The starting design was a 67-residue minibinder set against an N-acetyltransferase domain-containing protein from Vibrio.

Target: MPASSHSYLFSLHSVLKSSRYEEQLVALFQQEWSDFTHESLNMANTPEAIVVERNNEVVAGIAFTRYPAPDDPNVQALWLNAVYVKSKYRGLGLARRLVLAAIQEAYKISEPALYAYTNVGGMYEKLSWEKVAKEEENEVGHSVYRYKLDAMPSSVP

Starting design: MFTEKDIEDLKEFVKRKDPRFRLDVYKEGVKIVLRLFDENGREVYYLKVLPVPKGMLLHWIDVVIRR

Computed backbone of the complex, before any changes:
């Protein structure tokens, strides 16, 4: 069966502050980014983080933050702060589901664009994100990607 | 973790990119403070953020210098 046949095994949840999802998500992100904090997860004027759960276990998550826009450093923009999937659950389309859900959350707050800084740009390109800045010599493989939210999505979930 | 090596790398990047600029980077509590000055000593960029990947800091510095 296609990737859609596995979707019923995983559920997406917005992360409420001080919930068991928050604790698990911070711990999950700290496996990759040791200085990730609860404050990193709960930035002002950002959507709630989103987790993928399986059998009461957080197996993946995505979080937002506010940083300067890549083309105008005097403007605060909405960014994906972190996207992480536990290794045993990779290859199942969970990061794609999380990014798509994040786009919907950014749309709900009328954000003009959503940004990401990533070394896995292929996934973002397949989701119609555009590369905003040329590759920098000092950080090979990482690029800034943008998803414009100018038009209302024509389809629902 | 943001380290003294990361600070050195950021300063070297600025020097290599355009030596007319000077970068001052330090920690205030858990946050990183970044200050960029032009050749006349004018502060042209200020950023105070929670820990963030060094590559993102490099990107923003590069954008400001190119302006």
């Amino acid at each position: 069966m296609p990737a859609s046949s596995h979707s019923y095994l995983f559920s997406l949840h917005s992360v409420l502050k001080s919930s068991r999802y928050e604790e698990q998500l911070v711990a999950l992100f700290q496996q990759e980014w040791s200085d990730f904090t609860h404050e990193s997860l709960n930035m002002a004027n950002t959507p709630e983080a989103i987790v993928v759960e399986r059998n009461n276990e957080v197996v993946a998550g995505i979080a937002f933050t506010r940083y300067p826009a890549p083309d105008d450093p005097n403007v605060q923009a909405l960014w994906l702060n972190a996207v992480y999937v536990k290794s045993k659950y990779r290859g199942l389309g969970l990061a794609r589901r999380l990014v798509l859900a994040a786009i919907q959350e950014a749309y709900k707050i009328s954000e003009p664009a959503l940004y990401a800084y990533t070394n896995v740009g292929g996934m973002y390109e397949k989701l119609s994100w555009e590369k905003v800045a040329k590759e920098e010599e000092n950080e090979v493989g990482h690029s800034v990607y943008r998803y414009k939210l100018d038009a209302m999505p024509s389809s629902v979930p | 973790m943001f380290t003294e090596k990361d600070i050195e790398d950021l300063k070297e990047f600025v020097k290599r990119k355009d030596p007319r600029f000077r970068l001052d980077v330090y920690k205030e509590g858990v946050k990183i403070v970044l200050r960029l000055f032009d050749e006349n000593g004018r502060e042209v960029y200020y950023l105070k953020v929670l820990p963030v990947p060094k590559g993102m800091l490099l990107h923003w510095i590069d954008v400001v210098i190119r302006r």

All structures and binding effects described here were computed, and none was measured.

The binder met the target mainly through its third strand, the following loop and its second helix. Its Val49, Val52 and Trp60 lay against target Tyr67, Leu47 and Trp60 against Pro68, and Tyr45, Val63 and Val64 against Pro73. Binder Met56 rested on target Trp79 and Tyr117, and binder Arg67 formed a salt bridge with target Asp72. Each round was compared with the parent sequence, meaning the best design up to that point.

## Round 1

With F13Y+G55Y+V64D, predicted affinity fell. In the parent sequence, binder Gly55 hydrogen-bonded through its backbone to target Glu139, Val64 touched target Pro73, and Phe13 had no stable contact. The variant could not be placed reliably. A bulky ring at 55 or a charge beside the nonpolar proline could each have been responsible.

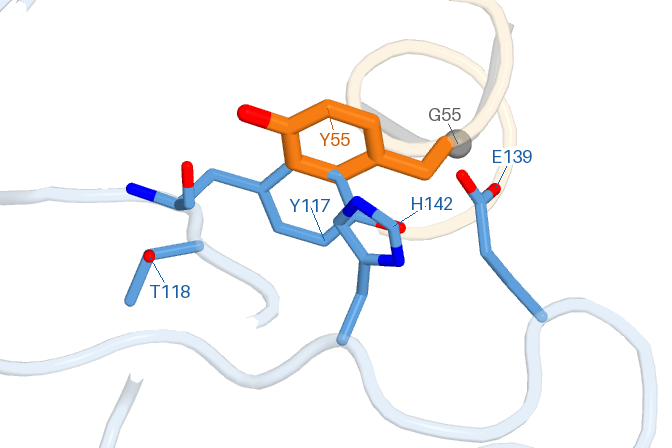
G55Y overlaid on the parent pose near target Tyr117 and Glu139, with the old side chain gray, the new one orange and target residues blue. Here and below, any dashes link polar atoms that lie close in one sampled model; the text follows the consensus of the predictions, so the two can differ.

## Round 2

M1R+F2G+P51Y+R66L lowered predicted affinity. Binder Pro51 had rested against target Asp35, which Met1 and Phe2 only grazed, while Arg66 had no regular partner. The variant's position was uncertain. Proline restricts the backbone, so losing it may have loosened the loop, though that effect was not isolated.

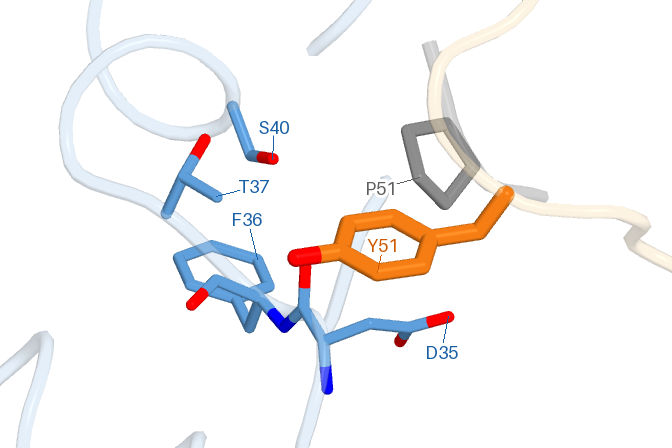
P51Y overlaid on the parent pose near target Asp35, Phe36 and Thr37.

## Round 3

Predicted affinity dropped with V49A+K54E+L58F+W60Y. Binder Val49 and Trp60 had both covered target Tyr67, and Trp60 also hydrogen-bonded to the backbone of Pro68. No dependable binding mode emerged. Shrinking both side chains probably removed nonpolar cover, and Glu54 may have added repulsion near target Glu139.

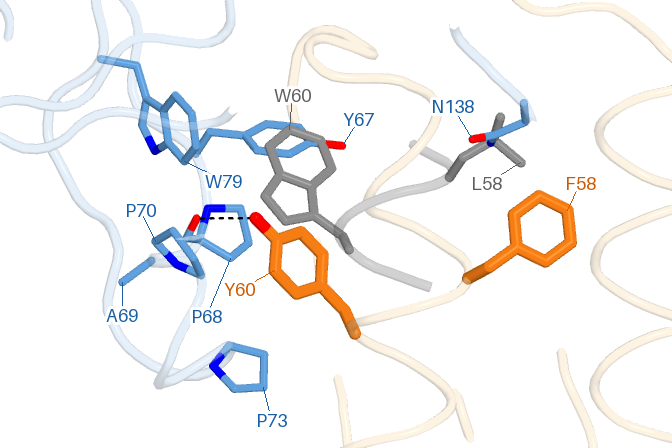
W60Y and L58F with target Tyr67, Pro68, Trp79 and Asn138.

## Round 4

H59Y left predicted affinity about the same. Binder His59 had leaned on target Pro70. Tyrosine kept that contact, hydrogen-bonded to the proline's backbone and reached target Ala133. Either ring seemed to suit the site, but the added contacts brought no clear benefit, and histidine stayed.

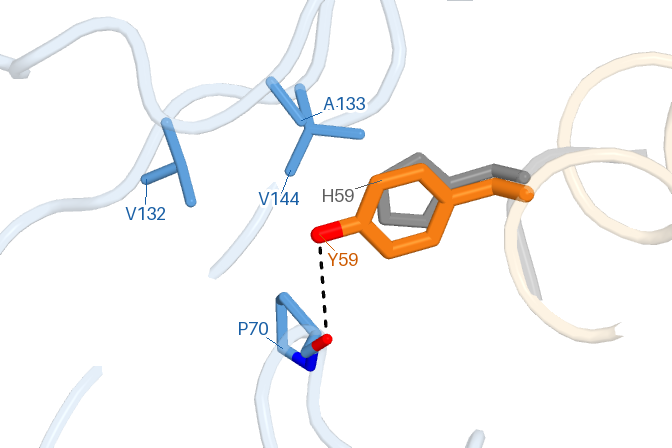
H59Y beside target Pro70 and Ala133.

## Round 5

After G55K+L58F+V63A+R66E, predicted affinity fell. The parent's Gly55 and Val63 had engaged target Glu139 and Pro73 respectively, while Leu58 and Arg66 made no lasting contact. The new complex was too uncertain to read. Lysine may have been too long for position 55, and alanine offers a proline ring less surface than valine does.

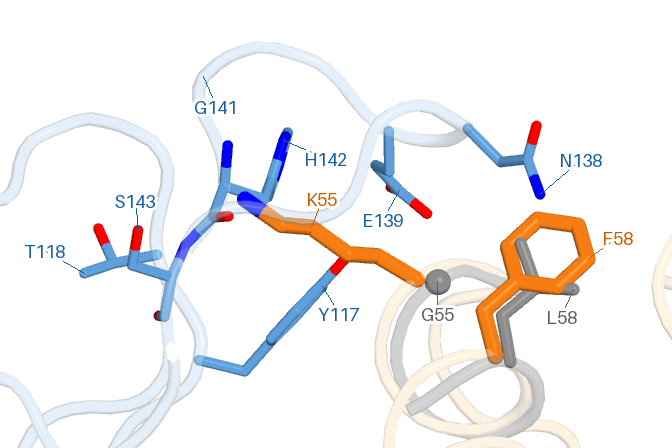
G55K and L58F overlaid on the parent pose near target Tyr117, Asn138 and Glu139.

## Round 6

F13T+P51Y+V63F brought predicted affinity down. It replaced the binder's contacts with target Asp35 (Pro51) and Pro73 (Val63), and no trustworthy placement resulted. Phenylalanine may have crowded Pro73, and removing Phe13 could have disturbed the binder's own core, but the causes cannot be separated.

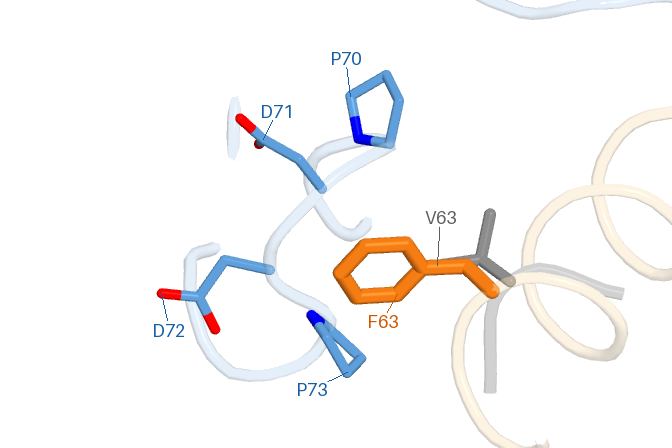
V63F beside target Pro70, Asp72 and Pro73.

## Round 7

Predicted affinity declined with R16Y+L50R+G55M+R66K. Binder Leu50 had brushed target Glu39, Ser40, Met43 and Tyr67, whereas neither Arg16 nor Arg66 held a steady contact. The variant found no clear position. Long side chains at 50 and 55, both close to the target, were plausible culprits.

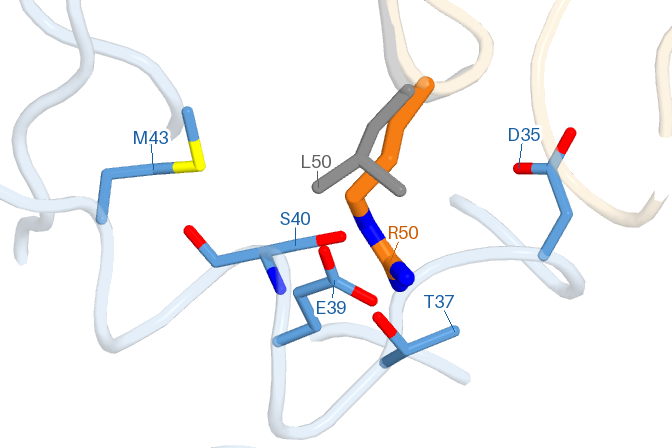
L50R overlaid on the parent pose near target Glu39, Ser40 and Met43.

## Round 8

The combination L47F+V52I+K54I+L58H reduced predicted affinity. Binder Leu47 and Val52 had fitted against target Pro68 and Tyr67, and the variant's contacts could not be established. Both replacements kept nonpolar character while adding bulk, which hints that shape mattered, although the other two may also have contributed.

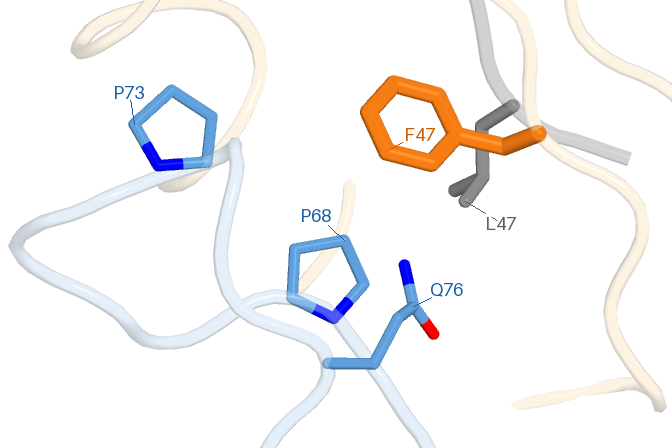
L47F near target Pro68, Pro73 and Gln76.

## Round 9

Predicted affinity was essentially unchanged by K27R. Binder Lys27, in the first strand, had no consistent target contact, and arginine preserved its charge. The variant's placement was doubtful, so this is only weak evidence of tolerance. Lysine was retained.

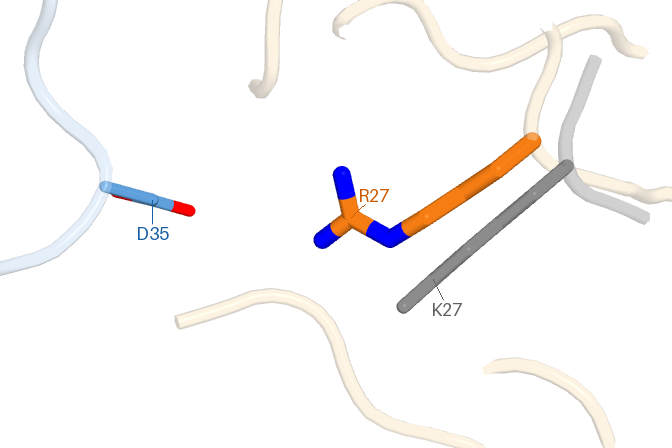
K27R with target Asp35.

## Round 10

On its own, W60F made predicted affinity fall. Binder Trp60 had spanned target Tyr67 and Pro68 and hydrogen-bonded to the latter's backbone. With phenylalanine, the binder had no well-defined position. Phenylalanine is smaller and lacks tryptophan's ring NH, so the site probably benefited from the broad ring, its hydrogen bond or both.

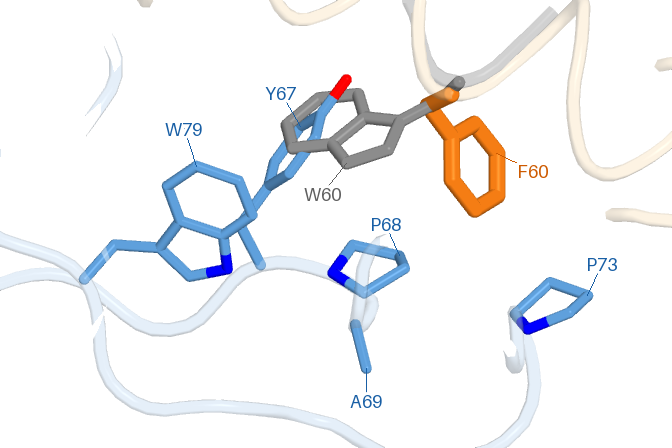
W60F among target Tyr67, Pro68, Pro73 and Trp79.

## Round 11

L50K lowered predicted affinity. Binder Leu50 had made only light contact around target Glu39 and Met43, yet the lysine variant could not be positioned with confidence. A nearby acid evidently did not guarantee a useful salt bridge. A flexible, charged chain may have been a poor match beside Met43 and Tyr67.

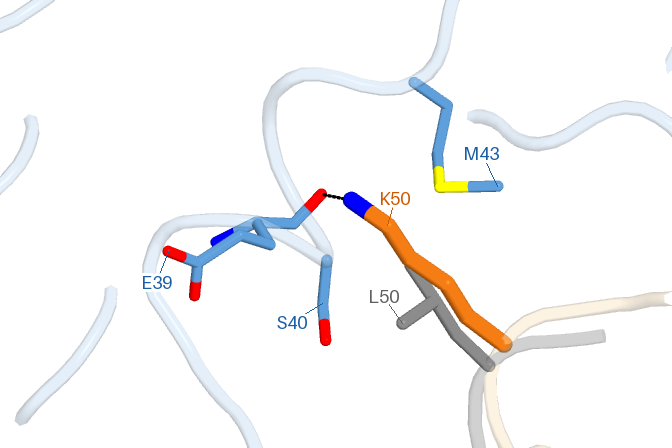
L50K near target Glu39, Ser40 and Met43.

## Round 12

With R16P+G55D+M56V+V63E, predicted affinity dropped. Binder Met56 had reached target Trp79 and Tyr117, Gly55 had bonded to Glu139, and Val63 had touched Pro73. No reliable complex remained. Valine lacks methionine's reach, aspartate could repel Glu139, glutamate suits a proline face poorly, and Pro16 could disrupt the binder's first helix.

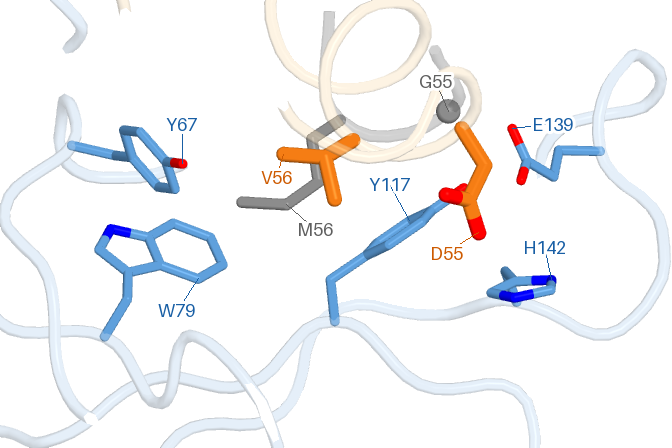
M56V and G55D overlaid on the parent pose near target Trp79, Tyr117 and Glu139.

## Round 13

V52P raised predicted affinity by a large margin. Like valine, the binder's new proline lay against target Tyr67, and binder Val30 gained contact with target Glu39. So small a change in contacts does not explain the size of the gain. Proline stacks well on aromatic rings and, following Pro51, may have stiffened the loop in a useful shape. This variant became the parent sequence.

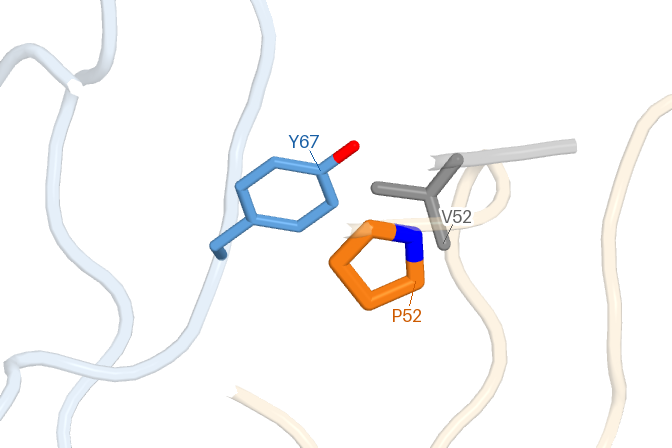
V52P against target Tyr67.

## Round 14

Predicted affinity fell with L50H+P52V+W60L+V64I, and the binder shifted. In the new parent, Leu50 and Pro51 had made backbone hydrogen bonds to target Tyr67, while Trp60 and His59 had bonded to the backbones of target Ala69 and Pro70. All of these disappeared, as did the contact of binder Val30 with Glu39.

The replaced positions kept their nonpolar contacts, and binder Met56 and Leu57 formed backbone bonds to Tyr67, apparently without compensating. Reversing V52P and removing Trp60 were the likeliest causes, given rounds 13 and 10.

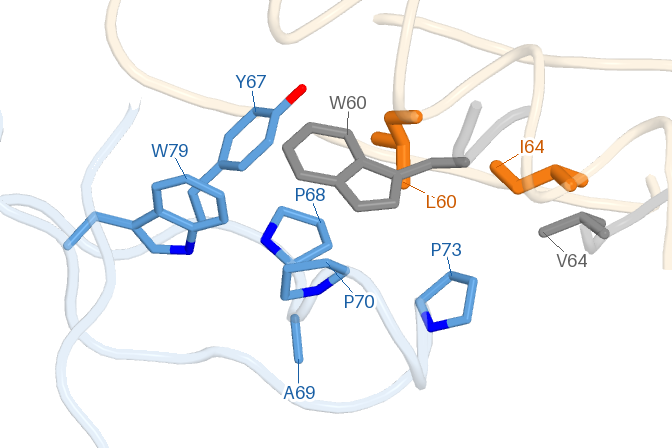
W60L and V64I near target Tyr67, Pro68 and Pro73.

## Round 15

L50P+G55A+D62H increased predicted affinity. Binder Pro50 gave up leucine's contact with target Ser40 but kept Met43 and the backbone bond to Tyr67. Ala55 lost the bond that glycine made to target Asn138 in this parent, and only skimmed Asn138 and Tyr117. His62 just reached target Glu135, where aspartate had made no steady contact.

Elsewhere, binder Met56 traded target Tyr67 for Val144, His59 gained Lys134, and Trp60 bonded to the backbone of Pro68. A stiffer loop, a helix-favoring alanine and less negative charge near an acidic target loop could all have helped. The three were carried forward together.

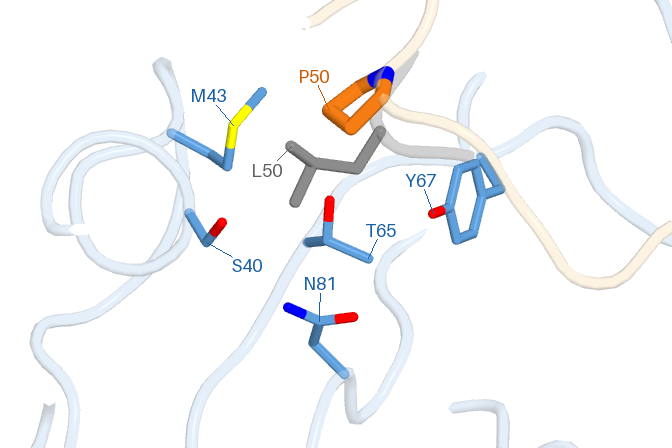
L50P beside target Ser40, Met43 and Tyr67.

## Round 16

Y45T+P50V+P52I+P53I sent predicted affinity sharply down. Binder Tyr45 had touched target Pro73 and bonded to its backbone, while Pro50, Pro52 and Pro53 met target Met43, Tyr67 and Tyr117 respectively. The variant had no credible placement. Nonpolar substitutes for the prolines may have failed to hold the loop's shape, and threonine was probably too short to stand in for tyrosine.

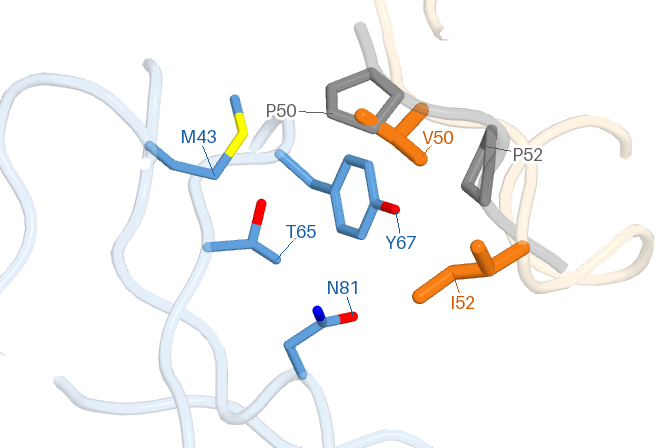
P50V and P52I overlaid on the parent pose near target Met43 and Tyr67.

## Round 17

Predicted affinity rose with F21Y+V30H+K31F+L58M. Binder Lys31 had hardly reached target Met43, whereas phenylalanine settled against it. His30 kept valine's contact with target Glu39, Met58 newly grazed Glu136, and Tyr21 stayed clear of the interface. Aromatic rings pair well with methionine, making Phe31 a plausible contributor, though it was not tested alone. All four entered the parent sequence.

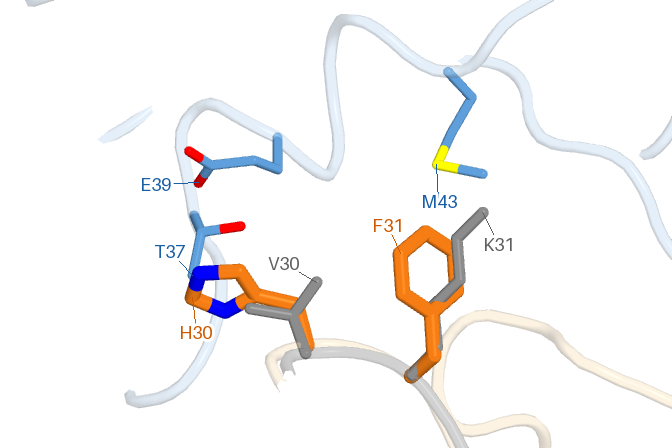
V30H and K31F near target Glu39 and Met43.

## Round 18

F31W+Y45M+P50R caused a large fall in predicted affinity. Binder Trp31 still touched target Met43. Arg50 kept proline's contacts and added hydrogen bonds to target Thr37 and Ser40. Met45, however, lost tyrosine's hold on target Pro73, and binder Met56 moved from Val144 back to Tyr67. Losing the Tyr45 contact, the loop's rigidity or both probably outweighed the new bonds.

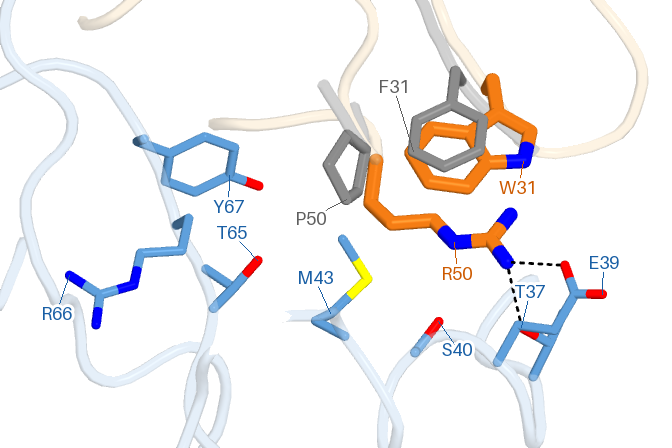
P50R and F31W near target Thr37, Ser40, Met43 and Tyr67.

## The final design and the target's preferences

The best design came from round 17. It carried F21Y+V30H+K31F+L50P+V52P+G55A+L58M+D62H, had a confidently modelled interface, and far exceeded the start in predicted affinity.

Final design: MFTEKDIEDLKEFVKRKDPRYRLDVYKEGHFIVLRLFDENGREVYYLKVPPPPKAMLMHWIHVVIRR

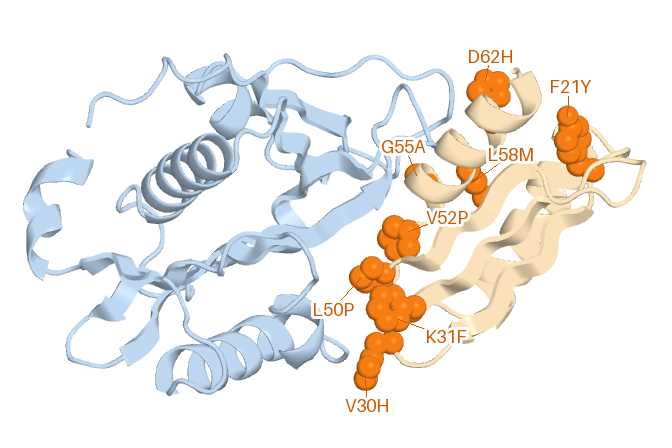
The final complex, with the target pale blue, the binder pale orange and side chains that differ from the start as orange spheres.

The predictions favor a binder that covers target Tyr67, Pro68 and Pro73 with closely fitting nonpolar side chains and hydrogen-bonds to the nearby backbone. Single replacements gave the firmest support to binder Pro52 and Trp60, and showed that position 59 accepted histidine or tyrosine against target Pro70.

Evidence from grouped replacements and contacts favors prolines throughout binder positions 50 to 53, Tyr45 against Pro73, and modest aliphatic side chains at 47, 49, 63 and 64. It also supports a small residue at 55, Phe31 against target Met43, and Met56 reaching Trp79, Tyr117 and Val144. The target's acidic loop appeared to suit basic or hydrogen-bonding partners: in the final model, binder Lys17 and Arg66 formed salt bridges with Glu136 and Glu135 respectively, and His62 hydrogen-bonded to both.

The predictions argue against shrinking Trp60 or placing lysine at 50. More tentatively, they discourage replacing the loop prolines or Tyr45, going larger than alanine at 55, and setting acidic side chains against target Pro73.